# A nanobody against a DUF4864 domain from Rhodobacterales

The nanobody covered a surface of a DUF4864 domain-containing protein from Rhodobacterales where helices lie beside a group of strands, with hydrophobic side chains between them and charged ones around the rim. Every structure and effect described here was computed, and none rests on a binding measurement.

Target sequence: MRNLISARAFSLVVALALAGPAAAQQAEIAETIQRQMDAFLAEDEGAAFGFASPGIQGLFGTPENFGRMVRDGYPMVWSPGDVRFGKLAERGGLWVQNVYVSDAAGAPHLLEYTMEQIDGRWCIAGVRILEMPEAAV

Starting nanobody: QVQLQESGGGLVQPGGSLRLSCAASGSLSKIFLMGWYRQVPGKERELVATILSNGSTIFADSARGRFTISRGNAKNTVYLQMNNLKPEDTAVYYCWSAEDWNDFGPTWGQGTQVTVSS

This is the structural model for those sequences.
């Protein structure tokens, strides 16, 4: 039992080292986004607000205002179903992560998360709803 | 791109009312959020009120119960009705709009001064 846990922990460390900086960065960005979504699912507006950048926090002022905006305007972020991370790209010194998410009714959505790193911590600086690509026939 | 023009600011006595207007032009079908922020010189801007495309509204605690926000019939104008104004409401009021919530994409108006004389 103890040896299997230790081997798994060692393997994870080695895999991260072999993946390089770009893969590690994407994993940290995805983790940040997932943690905010988990906070919304737990109805923890304070925690969810804490993942937003200082600029977003300034725009909405309080966790309650931020949470109400997300609940009323972005139900797929407020109560996400399945989540899949797509392309990550740099734009204008910021990082933009595509996120495929299902809403509570199972309908698919494509989101664009703008990510900012401040003092070594990733923050969500924006979320844009994109049009889903046309389905392949 | 959306362009925003505010109007309706001015000088009013405490307890008075003002109605601010914000006219949007450009690519209006992509507007998801419209609203009002205010800024006192030397301080950060703060939320006053926001209206979502689905009609939901968000108010700062200082504005709740005194201010209302609405969209015009053509959906290209947003109004802020300010009642029972206090000296603390003195600020430059900025209209803003966004396709989505983010701190990089908001379009801001030029601002309109509201002064509540004590």
């Amino acid at each position: 039992m103890r040896n299997l846990i230790s081997a798994r922990a060692f393997s994870l460390v080695v895999a991260l080292a072999l993946a390089g900086p770009a893969a590690a960065q994407q994993a940290e960005i995805a983790e940040t986004i997932q943690r905010q979504m988990d906070a919304f699912l737990a109805e923890d507006e304070g925690a969810a607000f804490g993942f937003a950048s200082p600029g977003i926090q300034g725009l909405f002022g309080t966790p309650e205002n931020f949470g109400r905006m997300v609940r009323d305007g972005y139900p797929m972020v407020w109560s996400p179903g399945d989540v899949r991370f797509g392309k990550l790209a740099e734009r204008g010194g910021l990082w933009v992560q595509n996120v495929y998410v299902s809403d509570a009714a199972g309908a698919p959505h494509l989101l664009e998360y703008t990510m900012e790193q401040i003092d070594g911590r990733w923050c969500i600086a924006g979320v844009r709803i994109l049009e889903m690509p046309e389905a392949a026939v | 791109q959306v362009q925003l023009q505010e109007s309706g600011g001015g000088l009013v006595q405490p307890g008075g009312s003002l109605r601010l207007s914000c006219a949007a032009s450009g690519s209006l079908s992509k507007i998801f959020l419209m609203g009002w922020y205010r800024q006192v010189p030397g301080k950060e801007r703060e939320l006053v009120a926001t209206i979502l495309s689905n009609g939901s509204t968000i108010f700062a605690d200082s504005a709740r119960g005194r201010f209302t926000i609405s969209r015009g019939n053509a959906k290209n104008t947003v109004y802020l009705q300010m009642n029972n104004l206090k000296p603390e409401d003195t600020a430059v009021y900025y209209c803003w709009s966004a396709e989505d919530w983010n701190d990089f994409g908001p379009t801001w108006g030029q601002g309109t001064q509201v002064t509540v004389s004590s």

Numbering is sequential along each chain and follows no antibody scheme. All mutations were in the nanobody, and each mutant was compared with the parent, the best design up to that point.

## The CDR1 and CDR2 flanks

I31N replaced a CDR1 isoleucine that had no stable contact with the target. Predicted affinity rose, and the mutant became the parent. N31 reached target I129, while neighbouring F32 lost contact with target Y74. A polar side chain may have suited this peripheral position better.

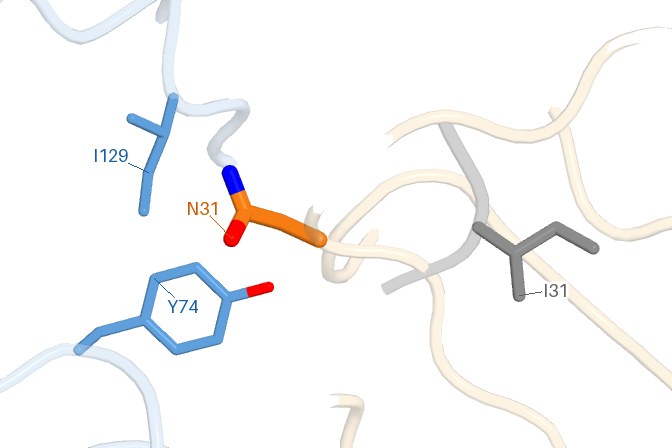
I31N near target Y74 and I129, with the old binder laid onto the new pose (old side chain gray, new orange, target residues blue). Each close-up shows one of several predicted models, with close polar atoms joined by dashes; a bond that most other predictions lack is treated as absent in the text.

L52I/P106S changed a CDR2 leucine lying against target D72 and a CDR3 proline that grazed target L59. The modelled interface improved greatly, and both mutations were carried forward. I52 now met target M69, a more natural partner for a hydrocarbon than aspartate, while S106 still only grazed L59. In CDR3, N102 gained a hydrogen bond to target T114. D103 gained contact with target L59, lost its hydrogen bond to target S53 and moved away from the like charge of target E116. Either mutation could have driven the gain.

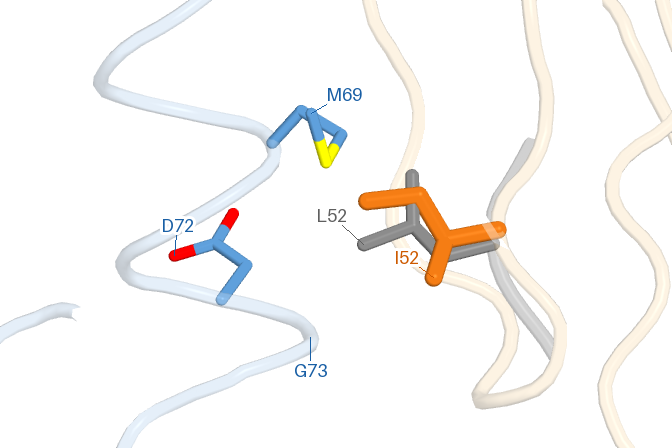
L52I with target M69, D72 and G73.

## CDR3 between the strands and helices

F104G removed a ring that rested on target strand residues L94, T114, E116 and A125. The mutant was a poorer predicted binder. Glycine made no lasting contact, and D103 lost target L59, suggesting that the ring both covered the strands and steadied the loop.

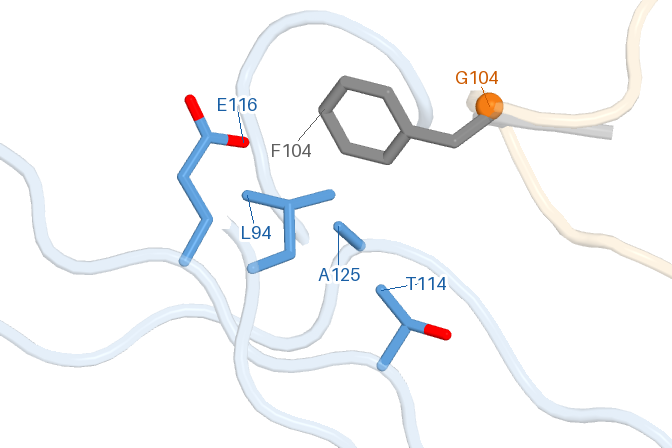
F104G with target L94, T114, E116 and A125.

D100Y replaced an aspartate that lay against target Y74 and R128 and hydrogen-bonded to Y74 and the I129 backbone. Predicted affinity fell sharply. The tyrosine touched target V127 and R128 but made neither hydrogen bond, and nanobody E99 lost its salt bridge to R128. The ring was probably too bulky for this polar site.

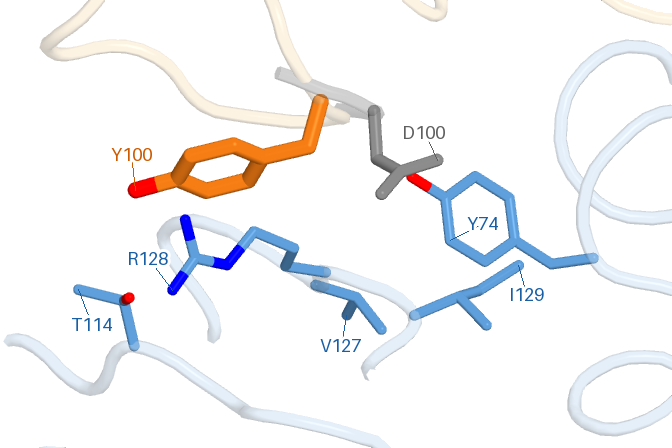
D100Y with target Y74, V127, R128 and I129.

D100E lengthened the same side chain by one methylene and kept its charge. By the model, this mutant was much less likely to bind. Glutamate retained the hydrogen bond to target Y74 but lost the one to the I129 backbone, and N102 lost its bond to target T114. Charge alone was apparently insufficient without the right reach.

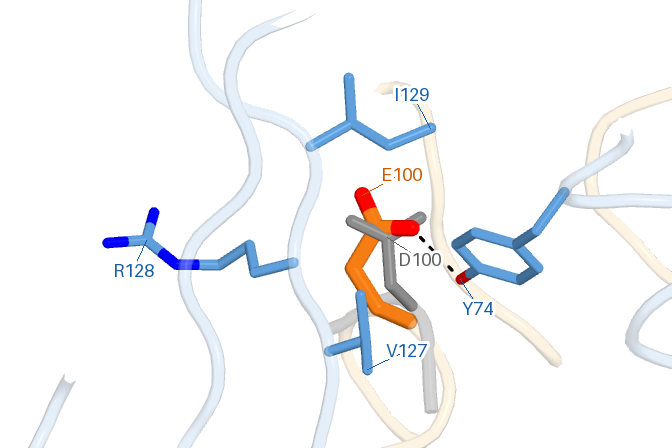
D100E with target Y74, V127, R128 and I129.

S106D put a carboxylate where serine had lightly touched target L59. The modelled interface deteriorated severely. No reliable pose emerged, so the contacts could not be interpreted, although a charge beside leucine may have been costly.

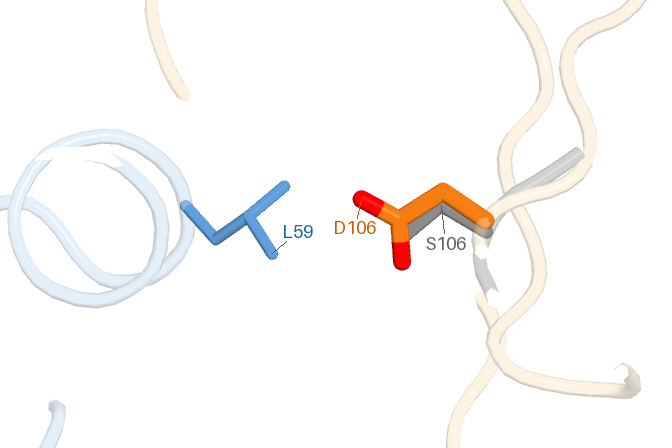
S106D near target L59, with the mutant laid onto the parent's pose.

N102A shortened a residue that hydrogen-bonded to target T114 and lay against target G126. Predicted affinity was far lower. Alanine only brushed target I56, A125 and G126, while nanobody L47 and D103 lost contact with target F60 and L59, respectively. These wider losses suggested that asparagine helped to position the loop.

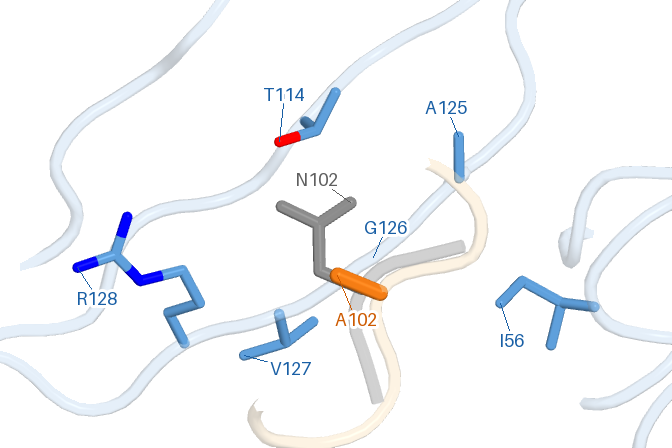
N102A with target I56, T114, A125 and G126.

D103Y changed an aspartate that touched target G55, I56 and L59 and formed a backbone-to-backbone hydrogen bond with target A125. The mutant was a better predicted binder and became the parent. Tyrosine kept the same partners, and an uncharged ring plausibly suited this nonpolar helix face better than a carboxylate. N102 lost its contacts with target T114 and G126, so the cost of N102A probably involved more than those contacts.

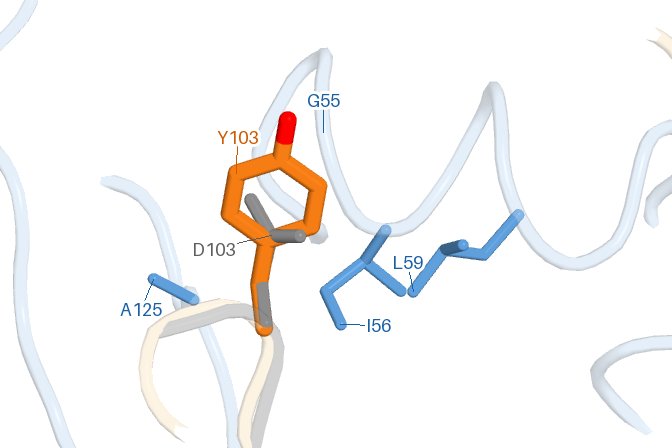
D103Y with target G55, I56, L59 and A125.

L33Y/Y103W enlarged a CDR1 leucine that skimmed target F60, M69 and Y74, along with the tyrosine against target G55, I56 and L59. Predicted affinity dropped steeply. Y33 made firmer contact with the leucine's partners, W103 kept those of the tyrosine, and N102 regained its bond to target T114. The contacts did not explain the loss, though crowding by either ring was possible.

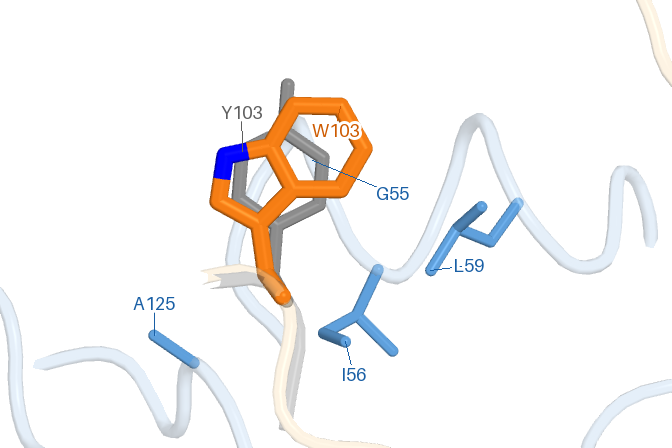
Y103W, one mutation of the pair, with target G55, I56, L59 and A125.

D100F put a nonpolar ring in place of the aspartate bonded to target Y74 and the I129 backbone. The result was a much poorer predicted binder. Phenylalanine lay against target Y74, V127 and R128 but could form neither hydrogen bond. As with tyrosine, aromatic contact seemed unable to replace them.

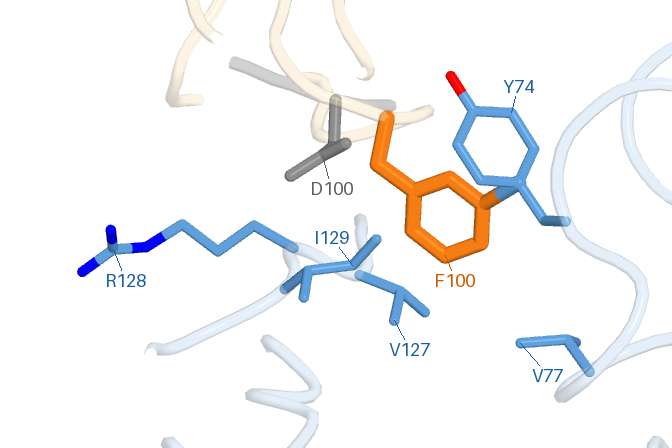
D100F with target Y74, V127, R128 and I129.

## CDR2 along the helix and the adjoining CDR3 contacts

F59S changed a CDR2 residue whose backbone hydrogen-bonded to target N65. Predicted affinity was essentially unchanged, and the parent was retained. Serine barely reached N65, suggesting that neither the ring nor that bond contributed much.

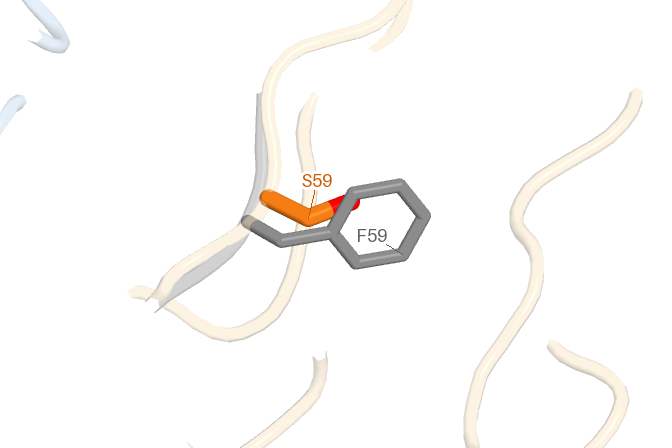
F59S, with no target residue close enough to be drawn.

N54Y/S106Y replaced a CDR2 asparagine bonded to the backbone of target D72 and the serine at the edge of target L59. The mutant was far less likely to bind, by the model. Y54 lost the hydrogen bond and only skimmed target D72 and G73, while Y106 found no stable partner. The lost bond or the added bulk at either site could have been responsible.

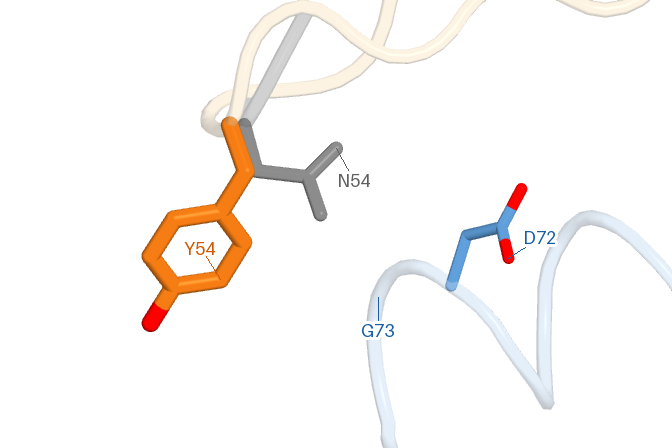
N54Y, one mutation of the pair, with target D72 and G73.

F104Y added a hydroxyl to the ring covering target L94, E116 and A125. The mutant was about as good a predicted binder as the parent and was not carried forward. Tyrosine kept those contacts and hydrogen-bonded to E116. The new bond may merely have replaced bonds to water, leaving the ring as the useful feature.

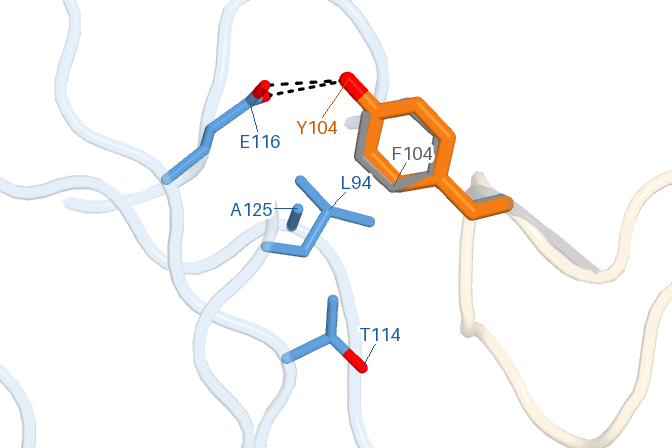
F104Y with target L94, T114, E116 and A125.

Y103S removed the ring from target G55, I56 and L59. Predicted affinity fell. Serine kept G55, I56 and the backbone pairing with target A125, and even added a hydrogen bond to that backbone, but it no longer reached L59. Covering the leucine appeared to matter more than the extra polar contact.

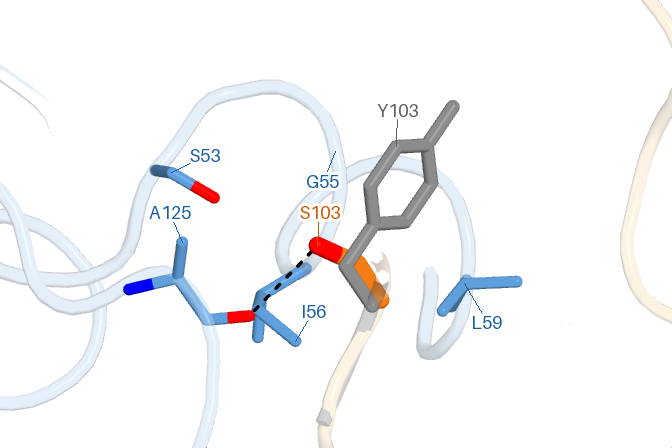
Y103S with target G55, I56, L59 and A125.

D100N removed the charge, while preserving the size, of the residue bonded to target Y74 and the I129 backbone. The modelled interface deteriorated, though less than with the other substitutions here. Asparagine kept both hydrogen bonds and the contact with target R128. Short length therefore seemed to preserve the geometry, with aspartate's charge probably strengthening the bonds or complementing the arginine.

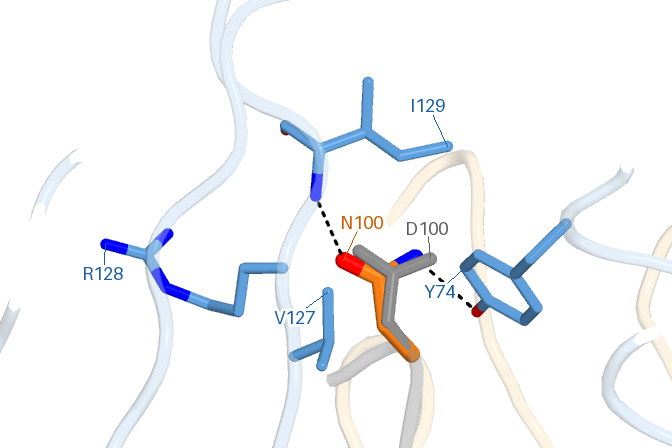
D100N with target Y74, V127, R128 and I129.

S56G/Y103W removed a CDR2 side chain touching target D72 and enlarged the ring on target G55, I56 and L59. Predicted affinity was lower. Glycine had no persistent contact, whereas tryptophan kept the tyrosine's partners. Both mutants carrying W103 fared worse than the parent, but each had a second mutation, so its own effect remained unresolved.

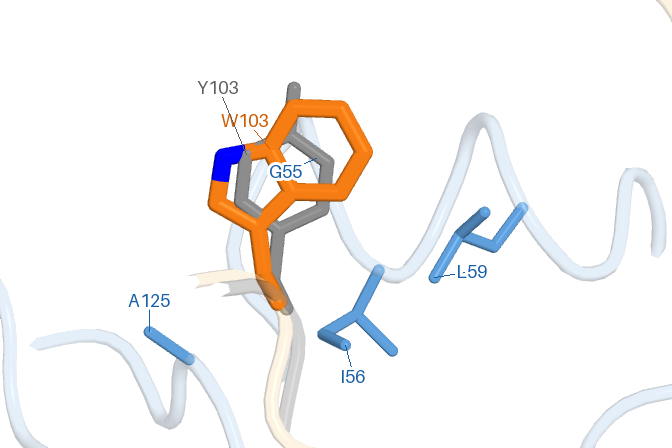
Y103W, here paired with S56G, with target G55, I56, L59 and A125.

## The rim at CDR1 and the base of CDR3

N31I/S106P restored the starting residues at two positions that lightly touched target I129 and L59, respectively. The modelled interface deteriorated markedly. Neither restored residue held a contact, and nanobody E99 and F104 lost contact with target R128 and E116, respectively. At least one of N31 and S106 thus seemed to matter indirectly, perhaps through loop shape.

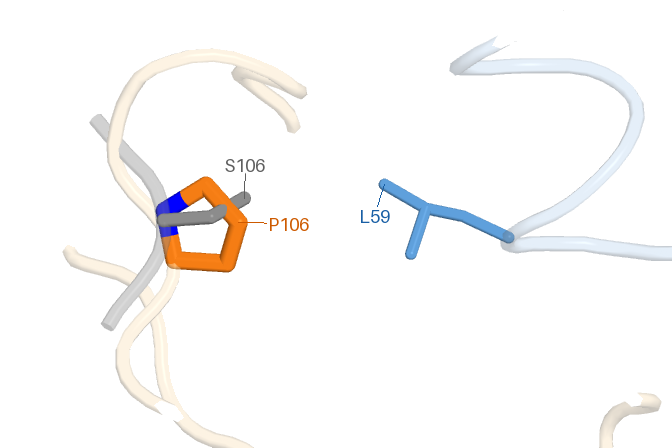
S106P, one mutation of the pair, near target L59.

K30R exchanged basic residues at a CDR1 position that scarcely touched target E131. Predicted affinity stayed about level, and the parent was kept. Arginine made the same marginal contact, consistent with a position that contributed little.

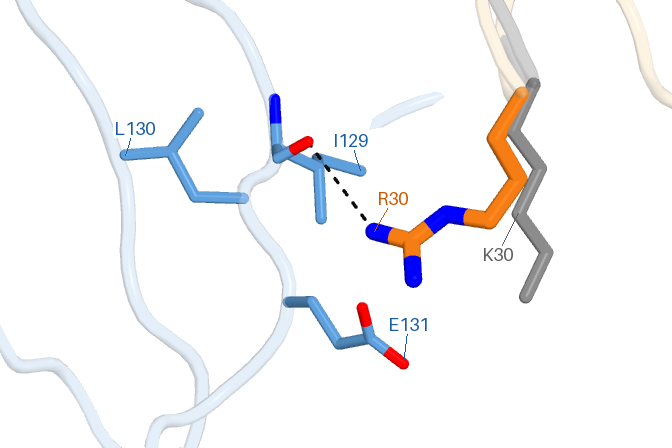
K30R with target I129, L130 and E131.

## The assembled interface

The best design carried I31N/L52I/D103Y/P106S. It was a far better predicted binder than the starting nanobody, and its interface was modelled with confidence.

Final nanobody: QVQLQESGGGLVQPGGSLRLSCAASGSLSKNFLMGWYRQVPGKERELVATIISNGSTIFADSARGRFTISRGNAKNTVYLQMNNLKPEDTAVYYCWSAEDWNYFGSTWGQGTQVTVSS

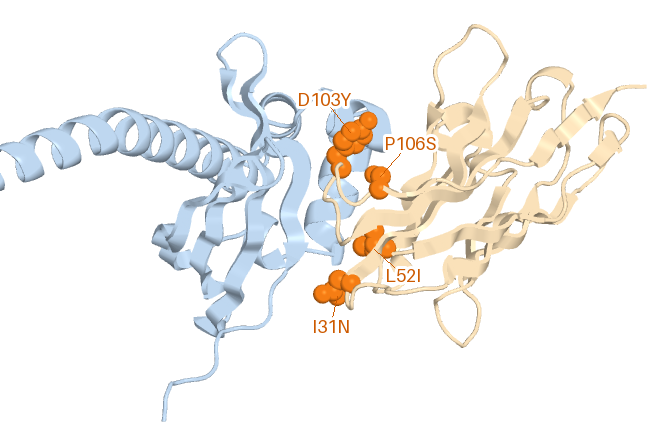
The final complex, with the target pale blue, the nanobody pale orange and side chains that differ from the start as orange spheres.

The predictions favored a CDR3 that filled the space between the target's helices and strands. Nanobody W101, which was never mutated, sat among target I56, F60, F66, M69, Y74, I124 and V127 and paired its backbone with V127. Around it, they favored aspartate at 100 for target Y74 and the I129 backbone, asparagine over alanine at 102, tyrosine at 103 against target L59, and phenylalanine or tyrosine at 104 over the strands. Nanobody E99 formed a salt bridge with target R128, and Y37, W96 and W108 also covered target L59.

On the flanks, the favored design had I52 against target M69, N54 and S56 beside target D72, and small, uncharged polar residues at 31 and 106, though not all were tested singly. Positions 30 and 59 tolerated the substitutions tried. The predictions argued against longer or neutral side chains at 100, shrinking 102, 103 or 104, and aspartate at 106. Paired mutants also cautioned against added bulk at 33, 54, 103 and 106.